Engineer: The target is a bacterial thioesterase superfamily protein: MQKDEFALQEPVHRHALRVLYGDTDAGGVVYYANYLRFCEAGRTELMRAQVVSYRSLEEQGVILPVVDCRVRYKASARYDDLLTVETSLVEVKAVSCRFNYRLSNEQGRLLALAYTTHAAVDRSGKLTRLPPEILAGLQKLAATP

The starting minibinder is: GRRVHLTFSEPLEDNDVNLDQFEELFNRAYEVARKAGAADDIDLYIHVHDGELVLELEFEVDD

Folding the sequences together gives this model.
Amino acid sequence: MQKDEFALQEPVHRHALRVLYGDTDAGGVVYYANYLRFCEAGRTELMRAQVVSYRSLEEQGVILPVVDCRVRYKASARYDDLLTVETSLVEVKAVSCRFNYRLSNEQGRLLALAYTTHAAVDRSGKLTRLPPEILAGLQKLAATP
Amino acid sequence: GRRVHLTFSEPLEDNDVNLDQFEELFNRAYEVARKAGAADDIDLYIHVHDGELVLELEFEVDD
């Protein structure tokens, strides 16, 4: 049985972004860590479109810090590339969730695969349950085959 | 090619993990892998273990 830790699942949210000078080193190659910022952009827009903005969640007293993440770096992106960040919510629990990502360029070349795992915490940093309506929205996304 | 695996850890200051701390560690790991001659297939994993932020770096080098 094959286990693909980076597999996307429907629905897949797609977010496009342009690589800027600030994303790159002197040679025009994207700094590795900026792939995490690209993933954040994709995740942020997925949440806004399908569930709730992070700002709205924080106003309810809940934040979702990253507690682990993994990136498999496949190829470099360069200044002025148009990237697509594909994001899926692949796991939801009462106090945590996980997103998977695929980053590609305009020619369809795979640049990176990633996942981030998030814990739900209150403003003091203590584990807390996701608000019921938000948990239900996340569960619908993760359960959709 | 050869597979290289490196592990780094540092104390988690306030038990408060955020994306900026992860990004700084990823940048440092990338520089280590690049100096070691890593190809573009670089695996990085950052997680919290026993109050420490642990980074695992894995990559191949071409002979």

Analyst: All structures and binding outcomes here are computed, not measured.

Engineer: The first candidate changes the binder's phenylalanine 26 to tyrosine. This helix residue rests against target Tyr32, Ala33, Leu36, Cys69 and Val71. Is predicted binding enhanced?

Analyst: No, greatly diminished, and the starting design remains the baseline. No reliable bound arrangement emerges. The patch is largely nonpolar, so the added hydroxyl probably crowds it or is buried without a partner.

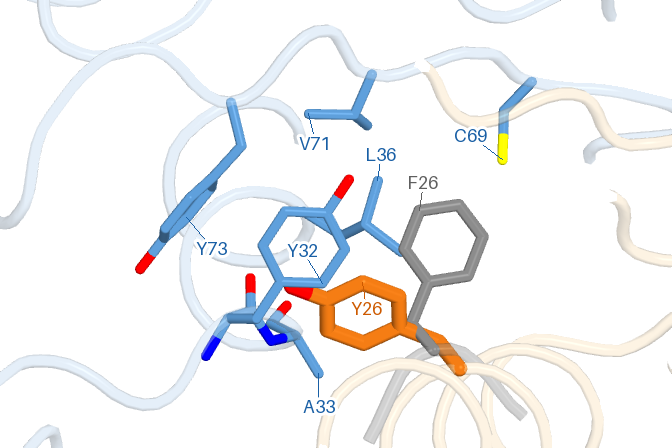
Phenylalanine 26 to tyrosine, overlaid on the baseline pose, with the old side chain gray, the new one orange, and target Tyr32, Ala33, Leu36, Cys69 and Val71 blue. In every panel, a dashed line is a polar contact in that particular model; the discussion ignores those that don't recur across predictions.

Engineer: Binder loop residue Asp41 makes a salt bridge with target Lys74 and a backbone hydrogen bond with Tyr73. True or false: aspartate 41 to glutamate is predicted to favor binding.

Analyst: False; binding looks unaffected, so the baseline stays. Glutamate loses the backbone bond but touches target Arg72 and keeps the salt bridge, which may be what matters here.

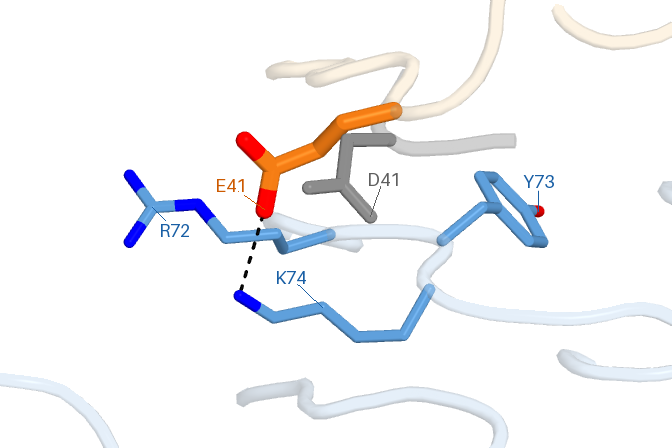
Aspartate 41 to glutamate, beside target Arg72, Tyr73 and Lys74.

Engineer: On the binder's second strand, take tyrosine 45 to tryptophan and histidine 47 to valine. Both old residues touch target Asp68, and the tyrosine also meets Cys69 and Arg70. Does this candidate retain less predicted affinity?

Analyst: No, about the same, and neither substitution is kept. Tryptophan lies against target Arg70 and hydrogen-bonds to Asp68 and Tyr115, while valine still touches Asp68. Binder Val48 gains a backbone bond to target Val67. The new bonds may only repay the cost of displacing water.

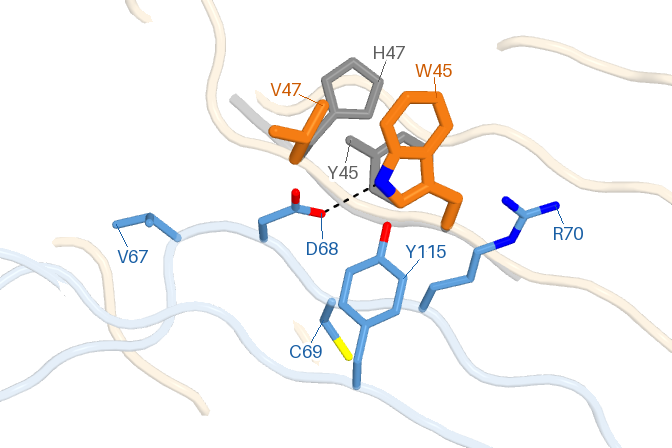
Tyrosine 45 to tryptophan and histidine 47 to valine, with target Asp68, Arg70 and Tyr115.

Engineer: Next come leucine 44 to histidine and isoleucine 46 to leucine. These strand positions pair with the backbone of target Val71 and Cys69 respectively, and binder Leu44 touches target Tyr32. Which is modelled to bind more tightly, candidate or baseline?

Analyst: The baseline, by far. The candidate cannot be placed with confidence. A polar ring beside target Tyr32, or altered branching at position 46, could disturb the strand pairing, but their effects cannot be separated.

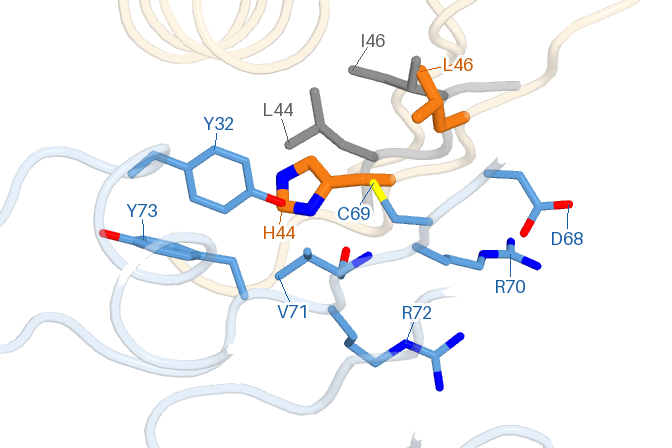
Leucine 44 to histidine and isoleucine 46 to leucine, overlaid on the baseline pose near target Tyr32, Cys69 and Val71.

Engineer: Binder Glu23, in the helix, touches target Ala33 and Leu36 and forms a salt bridge with Arg37, close to the like-charged Glu40. Binder Tyr45 lies along target Asp68, Cys69 and Arg70. Do glutamate 23 to tyrosine and tyrosine 45 to phenylalanine enhance predicted binding?

Analyst: No, it is essentially unaltered, and the baseline stands. The new tyrosine touches target Ala33 and Leu36, and phenylalanine keeps its predecessor's contacts. Relief from charge repulsion may offset the lost salt bridge.

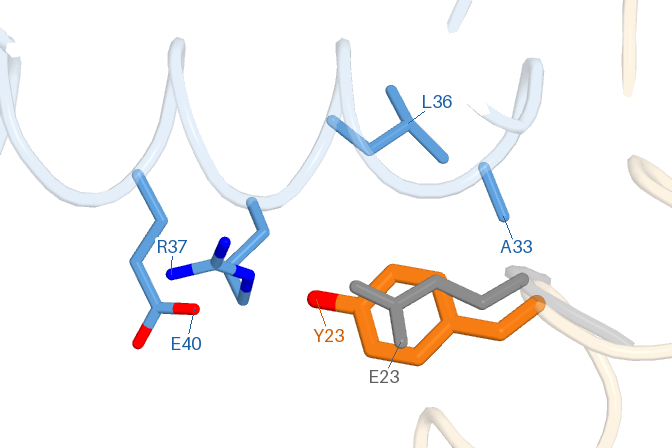
Glutamate 23 to tyrosine, with target Ala33, Leu36, Arg37 and Glu40.

Engineer: Binder loop residue Leu19 touches target Leu36 and Glu40, while binder Leu44 meets target Tyr32 and Val71. True or false: leucine 19 to tyrosine with leucine 44 to phenylalanine would favor binding.

Analyst: False; the pair is predicted to disfavor binding and is dropped. There is no dependable complex to inspect. Either ring might be too bulky for a site that accommodates leucine.

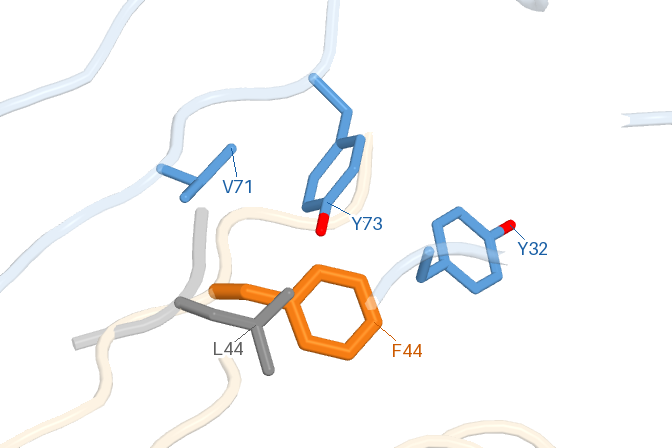
Leucine 44 to phenylalanine, with target Tyr32, Val71 and Tyr73.

Engineer: Consider isoleucine 46 to threonine and histidine 47 to glutamate. The isoleucine pairs with target Cys69, and the histidine touches target Asp68. Is less predicted affinity retained?

Analyst: Yes, less, so the baseline holds. The candidate's placement is uncertain. Glutamate could repel target Asp68, and threonine makes the pairing strand more polar; either might contribute.

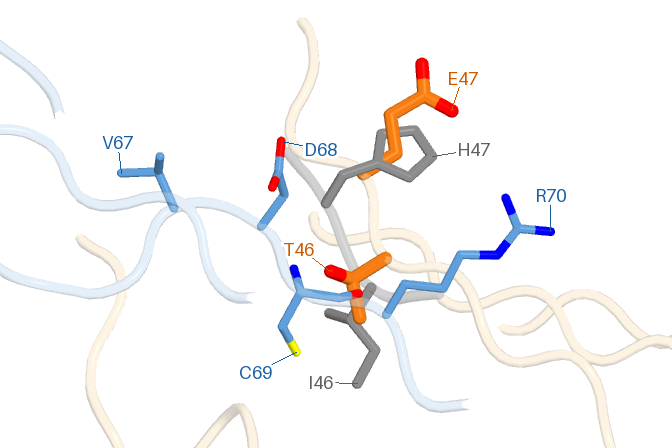
Isoleucine 46 to threonine and histidine 47 to glutamate, overlaid on the baseline pose beside target Asp68 and Cys69.

Engineer: In the binder's helix, Tyr30 leans against target Tyr32. Compare tyrosine 30 to glutamate with the baseline: which is expected to bind more tightly?

Analyst: The candidate, which becomes the baseline. Glutamate touches target Tyr31 and Tyr32 and hydrogen-bonds to the Tyr32 backbone. Binder Ile42 also gains contact with that tyrosine, though binder Leu19 and Glu23 lose some packing. The carboxylate probably helps by accepting a bond from a backbone amide, anchoring the helix more precisely than the ring does.

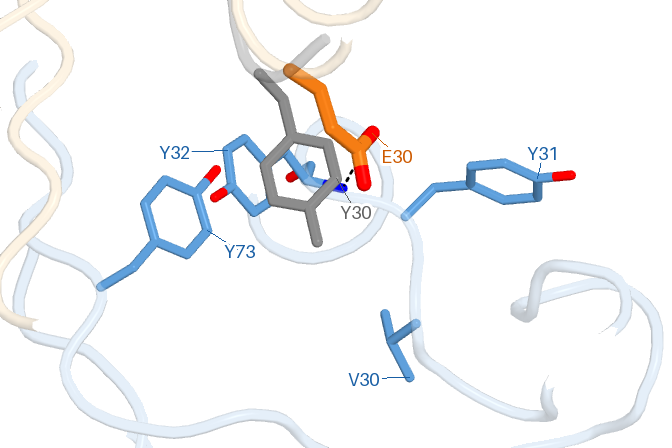
Tyrosine 30 to glutamate, with target Val30, Tyr31, Tyr32 and Tyr73.

Engineer: Binder Leu44 now touches target Tyr32 and Tyr73 while pairing with Val71. Does leucine 44 to phenylalanine alone enhance predicted binding?

Analyst: No, it is sharply diminished, so leucine stays. No convincing bound structure emerges. Aromatic neighbors do not guarantee room for another ring, and phenylalanine is probably too wide and rigid for this space.

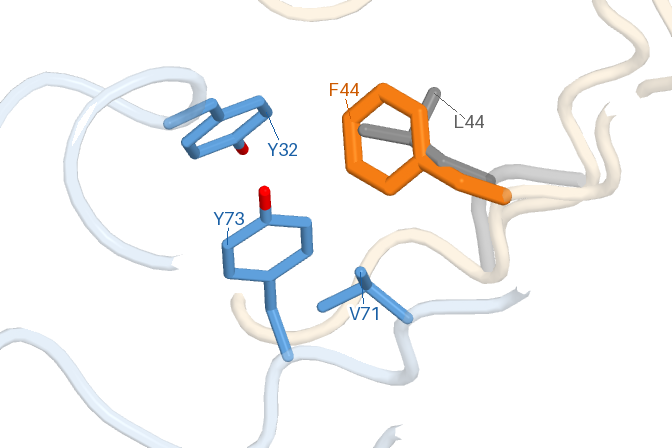
Leucine 44 to phenylalanine, overlaid on the baseline pose near target Tyr32, Val71 and Tyr73.

Engineer: Along the strand, binder Ile46 touches and pairs with target Cys69, while binder Val48 only grazes target Val67. True or false: isoleucine 46 to valine with valine 48 to proline would favor binding.

Analyst: True, by a large predicted margin, and both enter the baseline. Valine preserves the Cys69 contacts, and proline settles against target Val67. Binder Leu19 gains target Val66, while binder Tyr45 loses Cys69. Valine keeps the branching that suits strands, and proline may stiffen the backbone in a useful shape, but neither earns the credit alone.

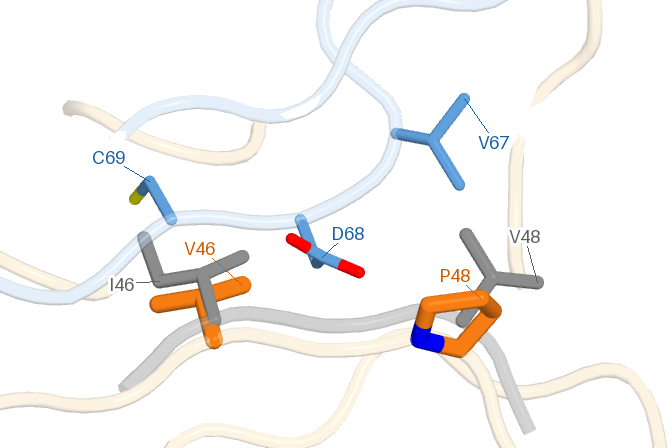
Isoleucine 46 to valine and valine 48 to proline, with target Val67, Asp68 and Cys69.

Engineer: Now take phenylalanine 26 to isoleucine and leucine 44 to methionine. The phenylalanine touches target Tyr32, Ala33, Leu36, Cys69 and Val71; the leucine meets target Tyr32, Tyr73 and Val71. Does the candidate retain less predicted affinity?

Analyst: No, it holds more, and both substitutions carry forward. Isoleucine touches only target Tyr32, Ala33 and Leu36, while methionine keeps leucine's contacts. Other contacts disappear, including a salt bridge from binder Arg34 to target Asp25, so contacts do not explain the gain. A smaller side chain and a flexible one may fit together with less strain.

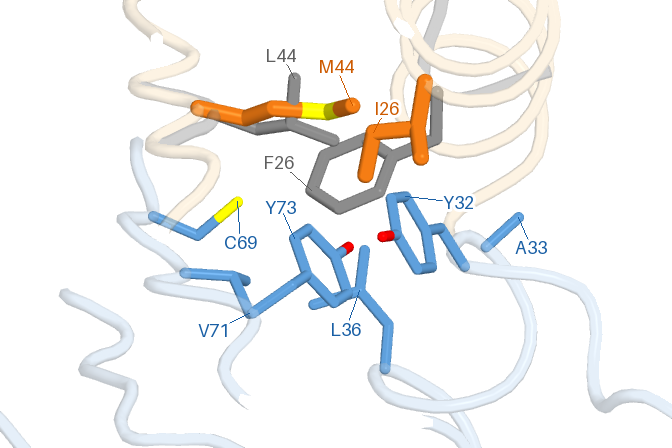
Phenylalanine 26 to isoleucine and leucine 44 to methionine, with target Tyr32, Ala33, Leu36, Val71 and Tyr73.

Engineer: Binder Glu23 and Asp41 form salt bridges with target Arg37 and Lys74 respectively. With glutamate 23 to tryptophan and aspartate 41 to valine, which is modelled to bind more tightly, candidate or baseline?

Analyst: The baseline. Tryptophan covers target Ala33, Leu36 and Arg37, and valine contacts target Tyr32 and Tyr73, but both salt bridges vanish. Binder Ile26 also loses touch with target Tyr32 and Leu36. The added nonpolar surface apparently cannot repay those losses.

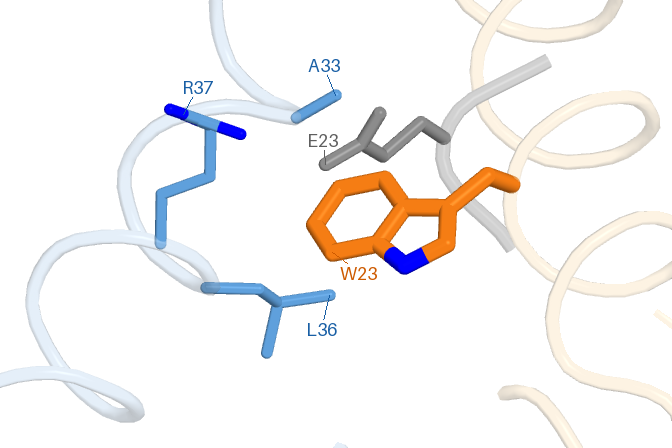
Glutamate 23 to tryptophan, with target Ala33, Leu36 and Arg37.

Engineer: Binder strand residue Ile42 touches target Tyr32 and pairs with the Tyr73 backbone. Does isoleucine 42 to valine enhance predicted binding?

Analyst: No, it is essentially unaltered, and isoleucine stays. Valine keeps both interactions and adds packing against target Tyr73, suggesting that either branched side chain suffices.

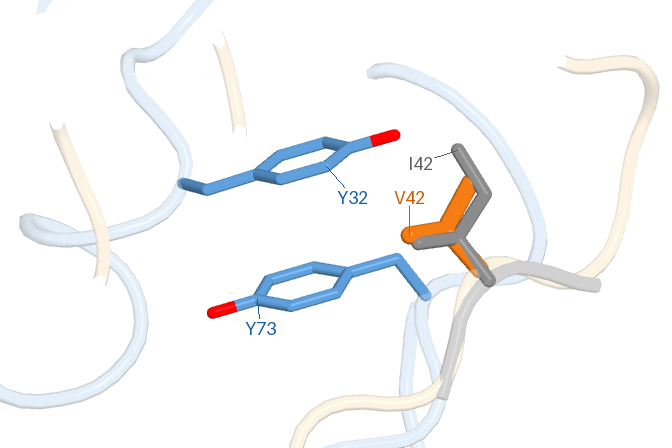
Isoleucine 42 to valine, with target Tyr32 and Tyr73.

Engineer: In this baseline, binder Asp41 touches target Arg72 and bridges to Lys74. True or false: aspartate 41 to glutamate would favor binding here.

Analyst: False; predicted binding is unaffected, and aspartate remains. Glutamate makes the same contacts, probably because the long, flexible target side chains accommodate either acid.

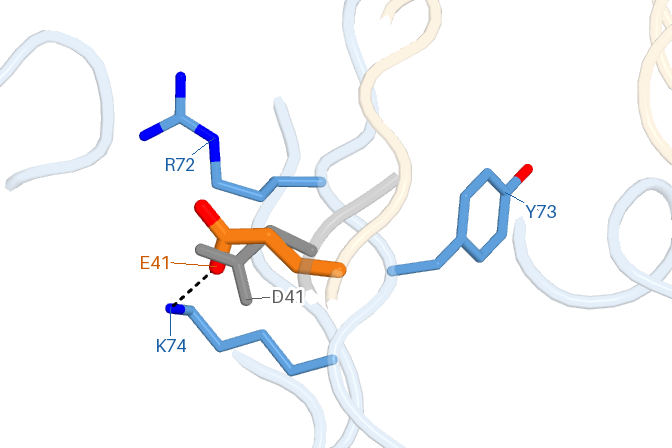
Aspartate 41 to glutamate, with target Arg72, Tyr73 and Lys74.

Engineer: In the helix, take glutamate 30 to tyrosine and arginine 34 to leucine. The glutamate bonds to the backbone of target Tyr32, a residue the arginine only brushes. Is less predicted affinity retained?

Analyst: Yes, less, and neither is kept. Tyrosine touches target Tyr32 without the hydrogen bond, and leucine finds no lasting contact. Binder Ile42 and Met44 also lose their packing on that target residue. The missing bond is a likely cause, although leucine may contribute.

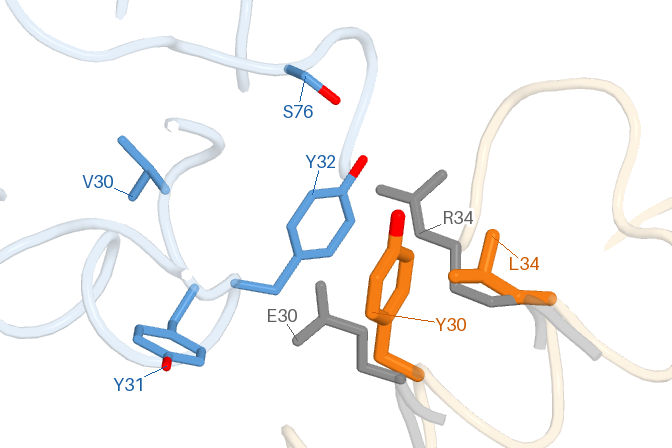
Glutamate 30 to tyrosine and arginine 34 to leucine, with target Val30, Tyr31, Tyr32 and Ser76.

Engineer: Suppose glutamate 30 to tyrosine comes with aspartate 41 to glutamate, altering the partners of target Tyr32 and Lys74. Which is expected to bind more tightly, candidate or baseline?

Analyst: The baseline. Binder Glu41 keeps the salt bridge, but Tyr30 lacks the backbone bond, and Met44 again loses target Tyr32. Since the substitution at 41 is neutral alone, the loss most likely comes from position 30.

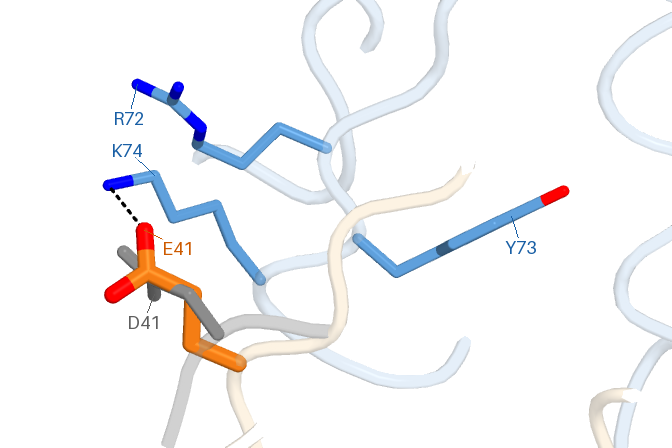
Aspartate 41 to glutamate, near target Arg72, Tyr73 and Lys74.

Engineer: Binder Leu19 rests on target Leu36 and Val66, and binder Arg34 skims target Tyr32. Do leucine 19 to methionine and arginine 34 to lysine enhance predicted binding?

Analyst: No, it is essentially unaltered, so the baseline stays. Methionine keeps leucine's contacts and lysine reaches target Tyr32, while some packing on target Ile63, Val67 and Asp68 is lost. Both substitutions preserve side-chain character, which may explain the tolerance.

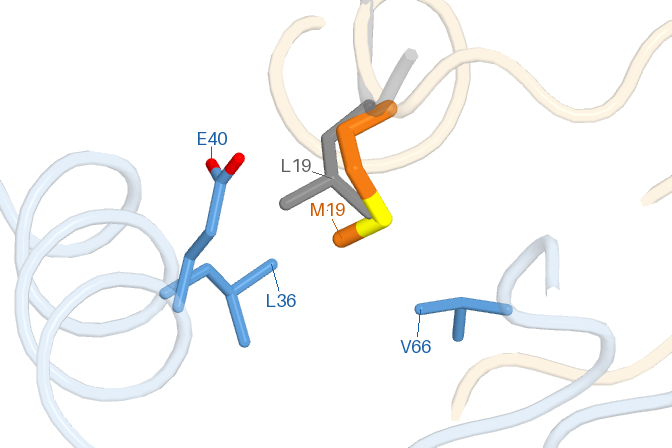
Leucine 19 to methionine, with target Leu36, Glu40 and Val66.

Engineer: What about leucine 19 to alanine, at that same contact with target Leu36 and Val66? Does it retain less predicted affinity?

Analyst: Yes, less, so leucine remains. Alanine makes no consistent contact, and binder Val17 loses target Ile63. A methyl group seems too short to hold this loop against the nonpolar patch.

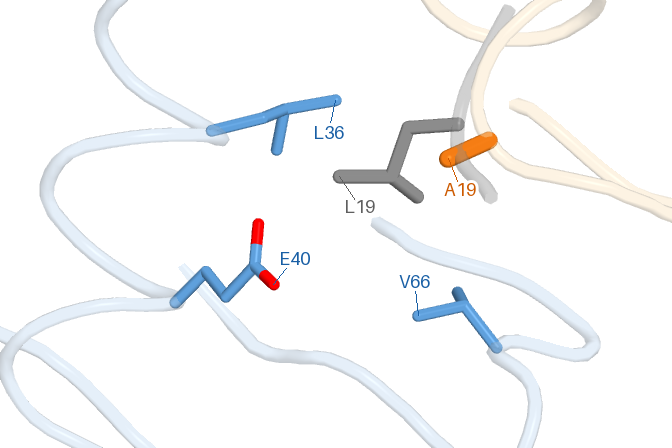
Leucine 19 to alanine, with target Leu36, Glu40 and Val66.

Engineer: Which design comes out best overall?

Analyst: The one carrying phenylalanine 26 to isoleucine, tyrosine 30 to glutamate, leucine 44 to methionine, isoleucine 46 to valine and valine 48 to proline. It is predicted to bind far better than the start, with a confidently modelled interface: GRRVHLTFSEPLEDNDVNLDQFEELINRAEEVARKAGAADDIDMYVHPHDGELVLELEFEVDD

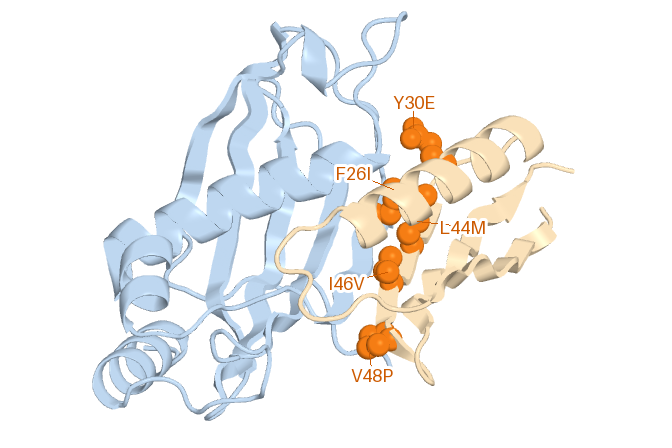
The final complex, with the target pale blue, the binder pale orange and side chains that differ from the start as orange spheres.

Engineer: What does this target want from a binder?

Analyst: The predictions favor a strand whose positions 42, 44 and 46 pair with the backbone of target Tyr73, Val71 and Cys69. Isoleucine or valine suits 42, and valine at 46 together with proline at 48 gives a large predicted gain. Methionine at 44 is favored jointly with isoleucine at helix position 26, both against target Tyr32. Binder position 30 does better with glutamate, which bonds to that tyrosine's backbone, and 19 calls for a nonpolar side chain long enough to reach target Leu36 and Val66.

Around this core, acids at binder positions 23, 41 and 43 meet target Arg37, Lys74, and Arg70 with Arg72, though 43 is never varied. Position 45 appears to accept different aromatic rings. The predictions disfavor tyrosine at 26, phenylalanine at 44 and alanine at 19. On the less certain evidence of paired substitutions, they also discourage histidine at 44, threonine at 46 with an acid at 47, and replacing the acids at both 23 and 41 with nonpolar residues.